Researcher: The target is thiamine biosynthesis protein ThiS from Bacillota: MKVQVYPPPFAKLKDLDEDGMLILEAGATLYTVYRRLWIPLALQPLVICNVNYERVKMKTRLRDGDIISFILPLAGG

The starting nanobody, numbered sequentially along its chain, is: QLQLVESGGGLVQAGGSMRLSCAASRNIADLHVGWHRQAPGKQRELVAKIVRGRASYADSVKGRFTISRDNTKNTVYLQMNSLKVEDTAVYYCAVIDHPRYALYWGQGTQVTVSS

Computed backbone of the complex, before any changes:
């Protein structure tokens, strides 16, 4: 499945294609996205991650076409 | 900052049509835009979105709702046809401004569908 990802500035982007799409295995969760972007545990509190505009649990299973967006609260808006 | 203002809501009879507008305070042509709704007592749900010019819809509205945008007016639309009482909700537009790591919401517009 493919999901649209809007990564935080400290993410590793090698697994995103030119359109920001990430290919995931069936059963992948939001946690899988954090791992694929190499987001360090220490930096995770700096972001809010939404699936389809809403905050969800890390164990939430993803669907094809989901939109993953990382929001930086300290950046203001 | 990005401001979003919804308009076009109101009262309509079941089977009717209504068009919602979401005016943005700046250019949103390259940004992800979506329409959401929240019915009384329910969680807010995504009903329509545009990603890179491709529209997609929740199953509950497919074939009845159409999302579009006019980039010359910085405006996104939701055309709602064959309205049902179940479509009664506050409708919100939202924009993911990924270069700024931000998510913006409008204030919402009430849509009430009477039988």
């Amino acid at each position: 499945m493919k999901v649209q990802v809007y990564p935080p500035p400290f993410a590793k982007l090698k697994d995103l294609d030119e359109d920001g799409m990430l290919i995931l295995e069936a059963g992948a969760t939001l946690y899988t996205v954090y791992r694929r972007l190499w987001i360090p545990l220490a930096l995770q509190p700096l972001v809010i991650c939404n699936v389809n505009y809403e905050r969800v649990k890390m164990k939430t299973r993803l669907r094809d076409g989901d939109i993953i967006s990382f929001i930086l609260p300290l950046a203001g808006g | 900052q990005l401001q979003l203002v919804e308009s076009g809501g109101g009262l309509v009879q079941a089977g009717g049509s209504m068009r919602l507008s979401c005016a943005a305070s700046r250019n949103i042509a390259d940004l992800h835009v979506g329409w959401h709704r929240q019915a009384p007592g329910k969680q807010r749900e995504l009903v329509a979105k545009i990603v890179r010019g491709r529209a997609s819809y929740a199953d509950s509205v497919k074939g009845r709702f159409t999302i579009s945008r006019d980039n010359t007016k910085n405006t996104v639309y939701l055309q709602m046809n064959s309205l049902k009482v179940e479509d009664t909700a506050v409708y919100y537009c939202a924009v993911i401004d990924h270069p700024r790591y931000a998510l913006y919401w409008g204030q919402g517009t009430q849509v009430t569908v009477s039988s």

Modeller: All structures and changes in binding here are computed predictions, unconfirmed by measurement.

Researcher: What does leucine in place of Tyr104 in the binder's CDR3 do?

Modeller: The variant is predicted to bind worse. Tyrosine hydrogen-bonds to the backbone of target Gly77, which a leucine side chain cannot do. That may explain the drop, though the variant's placement is uncertain.

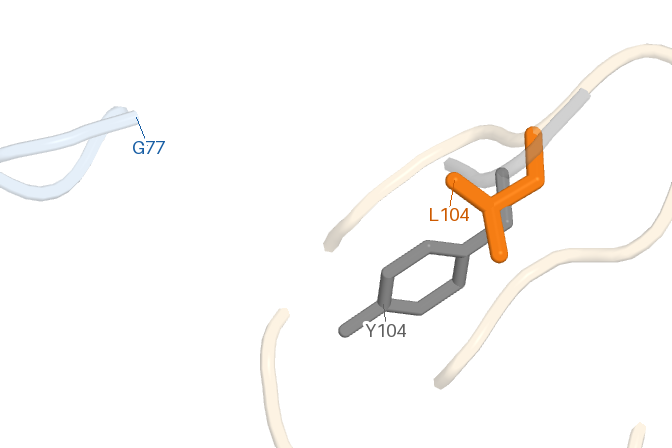
Leucine (orange) in place of binder Tyr104 (gray), with target Gly77 (blue). The close-ups each come from a single predicted structure, whose polar contacts are dashed; the text counts only contacts that most of the models share.

Researcher: And glycine in place of Arg52 in CDR2, with isoleucine in place of Tyr101 in CDR3?

Modeller: Together they score below the parent sequence. Arg52 only grazes target Gln4 and Asp19, while Tyr101 lies against target Pro8, Pro9 and Leu72. Losing the ring could matter, but neither substitution is isolated and no reliable complex emerges.

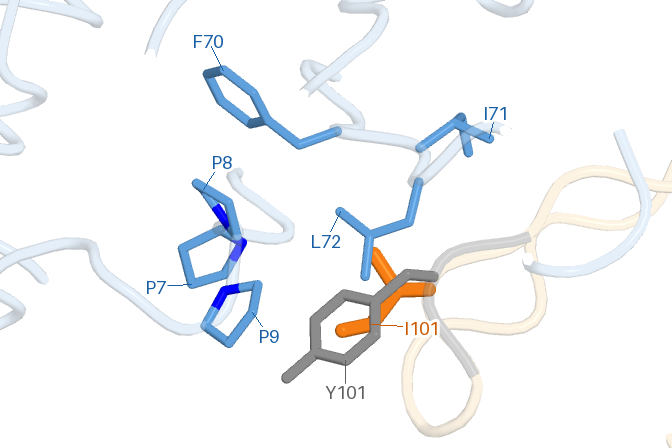
Isoleucine in place of binder Tyr101, with target Pro8, Pro9 and Leu72.

Researcher: What about proline in place of His32 in CDR1, with valine in place of Leu103 in CDR3?

Modeller: This variant ranks far higher and becomes the parent sequence. His32 touches target Tyr6, Tyr53 and Ile67 and hydrogen-bonds to Tyr53, whereas proline keeps only Tyr6. Valine, like leucine, meets target Tyr53 and Ile71.

Elsewhere, binder Val33 gains a backbone hydrogen bond to target Tyr53, and binder Val51 reaches target Gln4 and Ile67, although binder Ile96 leaves target Tyr6. A stiffer CDR1 or smaller side chains might let the surfaces settle together, but neither substitution can take the credit alone.

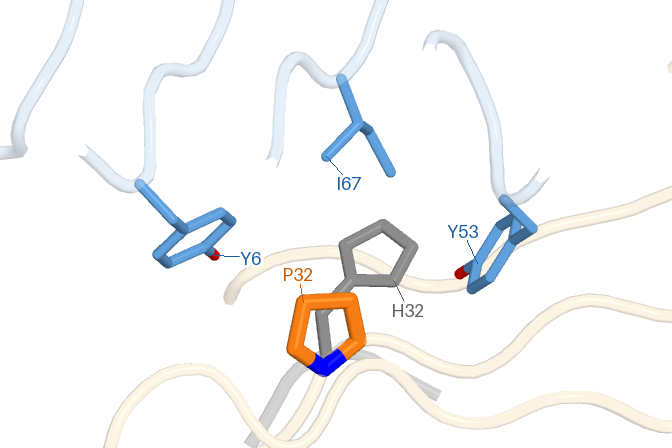
Proline in place of binder His32, with target Tyr6, Tyr53 and Ile67.

Researcher: How does methionine in place of Lys49 in CDR2 fare?

Modeller: It scores about level, so lysine stays. Both touch target Ile67. Methionine trades a hydrogen bond to the backbone of target Gly65 for contact with target Tyr53, while binder Val51 and Val103 lose some packing. These changes may cancel.

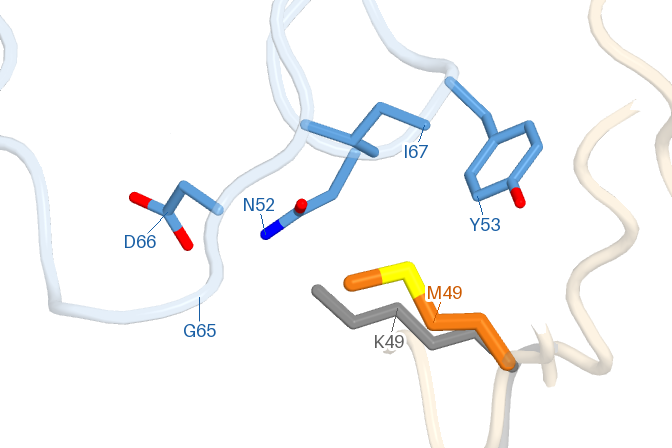
Methionine in place of binder Lys49, with target Tyr53, Gly65 and Ile67.

Researcher: And isoleucine in place of Val33 in CDR1?

Modeller: The predicted effect is neutral, and valine stays. Either residue hydrogen-bonds to target Tyr53 through its backbone, so the extra carbon appears to add little.

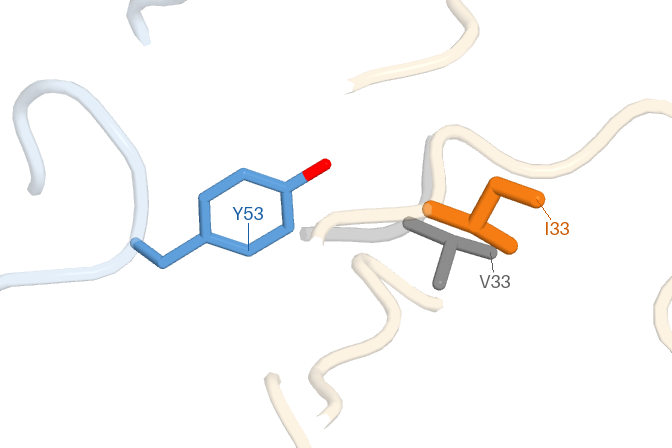
Isoleucine in place of binder Val33, with target Tyr53.

Researcher: What happens with tyrosine in place of binder Arg52?

Modeller: It is expected to reduce affinity sharply. In this parent sequence, arginine hydrogen-bonds to target Gln4 and forms a salt bridge with target Asp19. Uncharged tyrosine touches both but makes neither bond, and that combined loss is the likely cost.

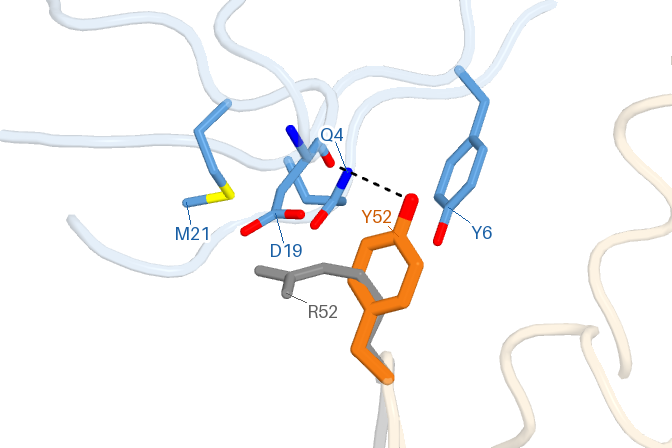
Tyrosine in place of binder Arg52, with target Gln4 and Asp19.

Researcher: And arginine in place of binder Val103?

Modeller: That ranks far lower. Valine sits against target Tyr53 and Ile71, where a long, charged side chain may be hard to accommodate. The variant cannot be placed with confidence.

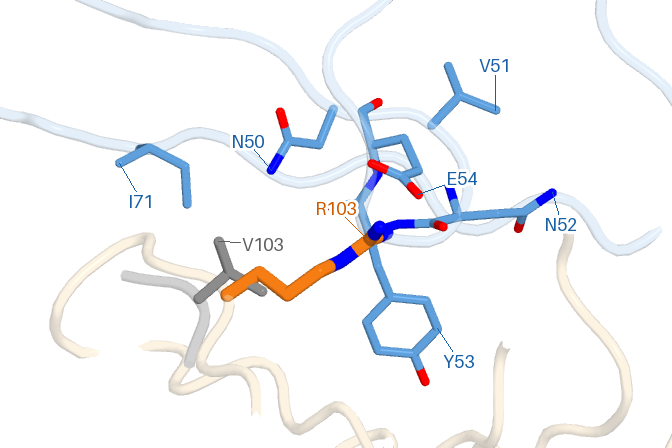
Arginine in place of binder Val103, overlaid on the parent's pose, with target Tyr53 and Ile71.

Researcher: What about alanine in place of Gly34 in CDR1?

Modeller: It is predicted to bind better and is carried forward. Glycine offers target Tyr53 a backbone hydrogen bond. Alanine rests against that residue instead, and the backbone of binder Pro32 now supplies a bond. The methyl group plausibly fills a small gap, outweighing lost contacts between binder Leu46 and target Tyr53, and binder Ile96 and target Ile67.

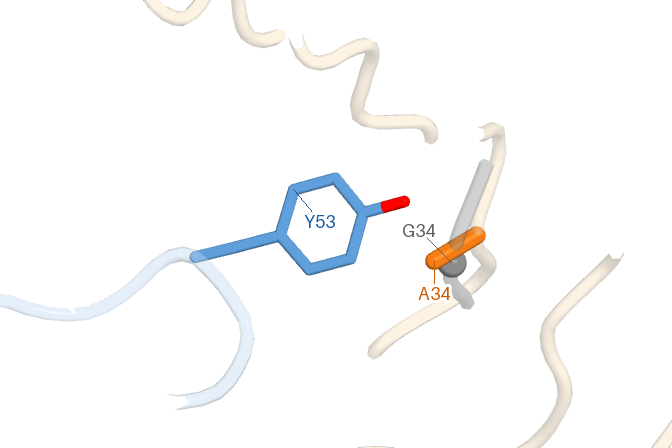
Alanine in place of binder Gly34, with target Tyr53.

Researcher: How does methionine in place of binder Pro32 compare?

Modeller: It scores far below the parent sequence. Proline contacts target Tyr6 while its backbone bonds to target Tyr53. Flexible methionine may fail to hold that loop shape, though there is no dependable structure to check.

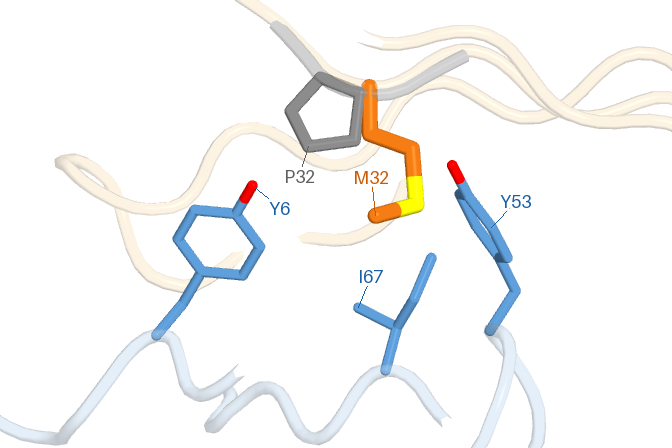
Methionine in place of binder Pro32, overlaid on the parent's pose, with target Tyr6 and Tyr53.

Researcher: And threonine in place of Gly53 in the binder's CDR2?

Modeller: The ranking is essentially unchanged, so glycine stays. Neither residue consistently touches the target. Binder His36 and Lys49 gain contacts with target Glu54 and Asn52, respectively. These perhaps offset binder Val51 leaving target Gln4 and binder Arg52 losing its salt bridge.

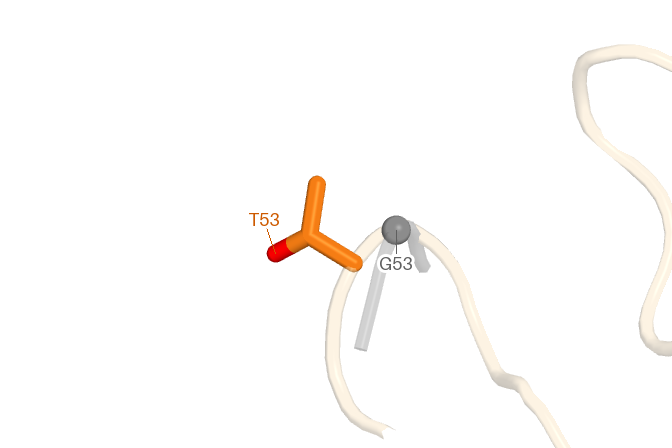
Threonine in place of binder Gly53, with no target residue close enough to draw.

Researcher: What does glutamine in place of binder Val103 do?

Modeller: It is expected to enhance affinity and joins the parent sequence. Glutamine keeps valine's contacts with target Tyr53 and Ile71, and adds hydrogen bonds to target Asn50 and the Tyr53 backbone. Its neutral amide seems to suit the polar groups bordering this hydrophobic patch.

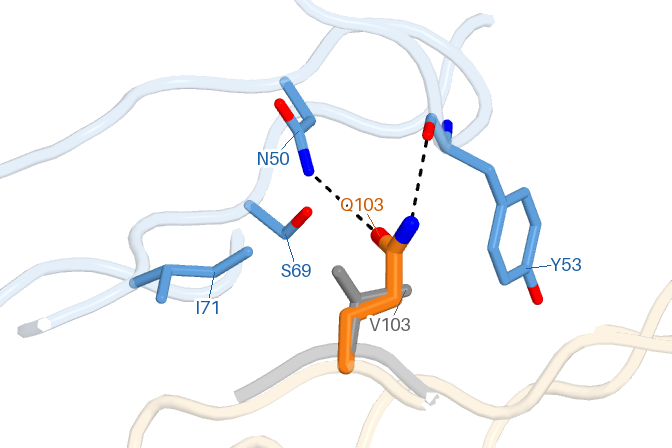
Glutamine in place of binder Val103, with target Asn50, Tyr53 and Ile71.

Researcher: And alanine in place of binder Tyr101?

Modeller: The predicted effect is negative. Alanine still touches target Leu72 and keeps the hydrogen bond between their backbones, but loses target Pro8, Pro9 and Ile71. This suggests that the ring's broad surface matters, as aromatic rings often pair well with prolines.

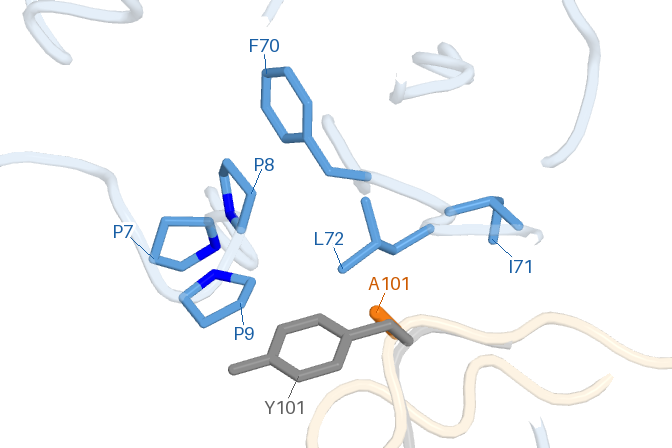
Alanine in place of binder Tyr101, with target Pro8, Pro9, Ile71 and Leu72.

Researcher: What about phenylalanine in place of Ile96 in CDR3?

Modeller: It is predicted to bind about as well, and isoleucine stays. The ring keeps target Ser69 and exchanges target Tyr53 for Tyr6. Extra contacts from binder Pro32 and His36 bring no evident benefit.

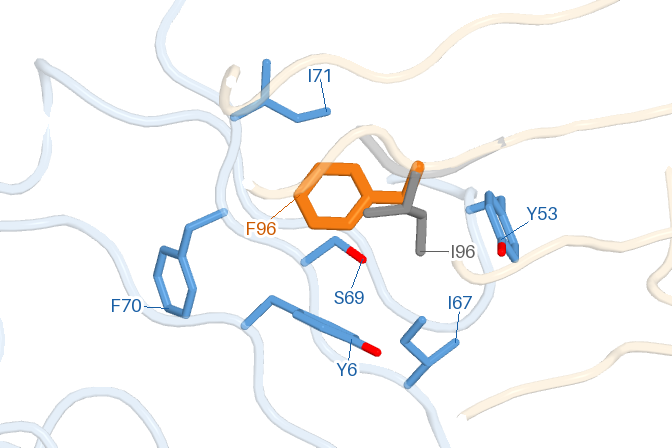
Phenylalanine in place of binder Ile96, with target Tyr6, Tyr53 and Ser69.

Researcher: Suppose the binder has glycine in place of Ala34 and tyrosine in place of Arg52?

Modeller: That variant ranks lower. Glycine trades packing against target Tyr53 for a backbone hydrogen bond. Binder Leu46 regains that tyrosine, while binder His36 loses its bond to the backbone of target Asn52. The new Tyr52 gives up arginine's contacts with target Gln4, Asp19 and Met21. Given the earlier single substitutions, both probably contribute.

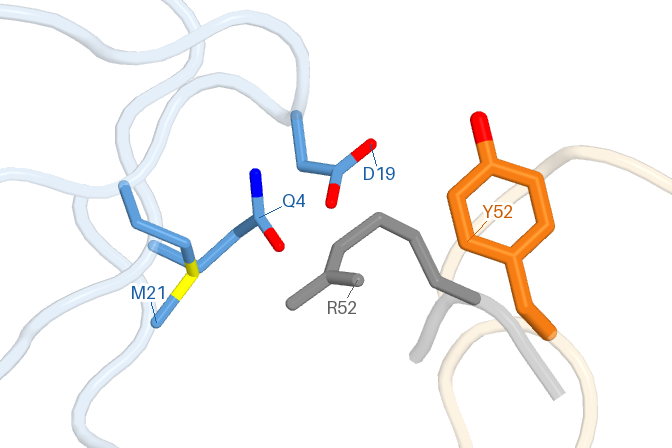
Tyrosine in place of binder Arg52, with target Gln4, Asp19 and Met21.

Researcher: And leucine in place of binder Arg52, with proline in place of binder Gln103?

Modeller: The pair is predicted to bind far worse. Neither side chain can reproduce the parent's polar bonds, arginine's to target Gln4 and Asp19 or glutamine's to target Asn50 and Tyr53. The resulting geometry is uncertain, and the two effects cannot be separated.

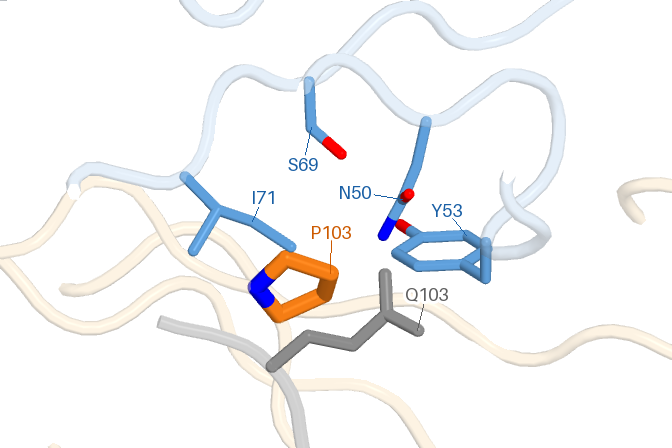
Proline in place of binder Gln103, with target Asn50, Tyr53 and Ile71.

Researcher: How does arginine in place of binder Tyr101 fare?

Modeller: The predicted effect is strongly negative. Tyrosine covers a nonpolar patch formed by target Pro8, Pro9, Ile71 and Leu72. A charged group probably suits it poorly, though the variant's own contacts are unresolved.

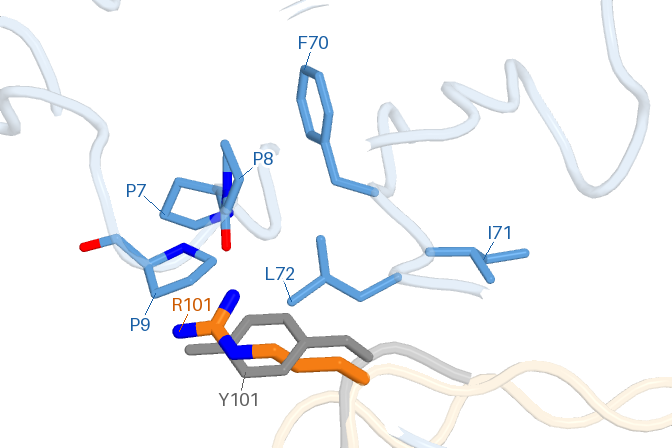
Arginine in place of binder Tyr101, overlaid on the parent's pose, with target Pro8, Pro9 and Leu72.

Researcher: And tyrosine in place of binder Ile96?

Modeller: It ranks about the same, so isoleucine stays. Tyrosine keeps target Ser69, leaves Tyr53, and reaches target Tyr6 and Phe70, hydrogen-bonding to the latter's backbone. Binder Pro32 and His36 gain contacts, but binder Arg52 loses its hydrogen bond to target Gln4, possibly evening things out.

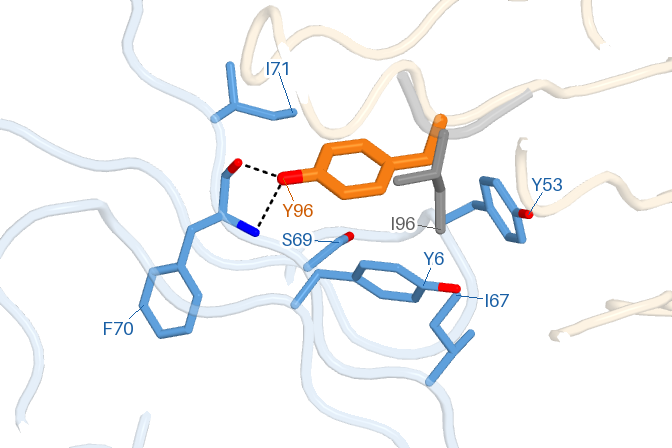
Tyrosine in place of binder Ile96, with target Tyr6, Ser69 and Phe70.

Researcher: Which design ranks highest overall?

Modeller: The one with proline in place of His32, alanine in place of Gly34 and glutamine in place of Leu103. It has a confidently modelled interface and is predicted to bind far better than the start: QLQLVESGGGLVQAGGSMRLSCAASRNIADLPVAWHRQAPGKQRELVAKIVRGRASYADSVKGRFTISRDNTKNTVYLQMNSLKVEDTAVYYCAVIDHPRYAQYWGQGTQVTVSS

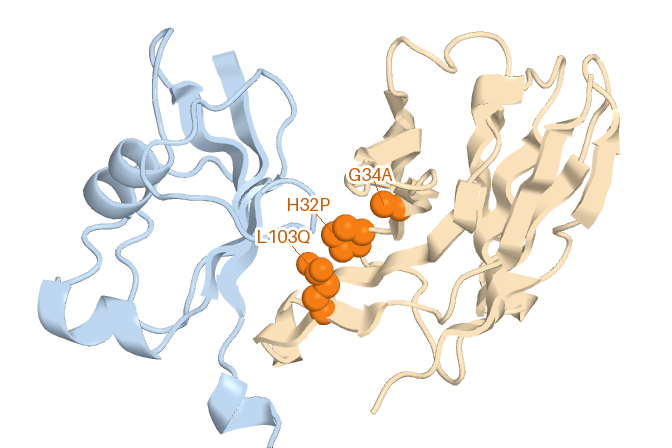
The final complex, with the target pale blue, the binder pale orange and side chains that differ from the start as orange spheres.

Researcher: What does this target want from a binder?

Modeller: The predictions favor a close fit around target Tyr53: rigid proline at binder position 32, small alanine at 34 and neutral, hydrogen-bonding glutamine at 103. They also favor binder Arg52 facing target Gln4 and Asp19, and the ring of binder Tyr101 over target Pro8 and Pro9. The binder's framework residues His36, Arg44 and Trp105 meet target Tyr53 or Glu54, though no variant tests them.

The substitutions at binder positions 33, 49, 53 and 96 make little predicted difference, even where they add contacts. The predictions argue against arginine at binder position 101 or 103, methionine at 32, tyrosine at 52, and removing the ring at 101 or 104.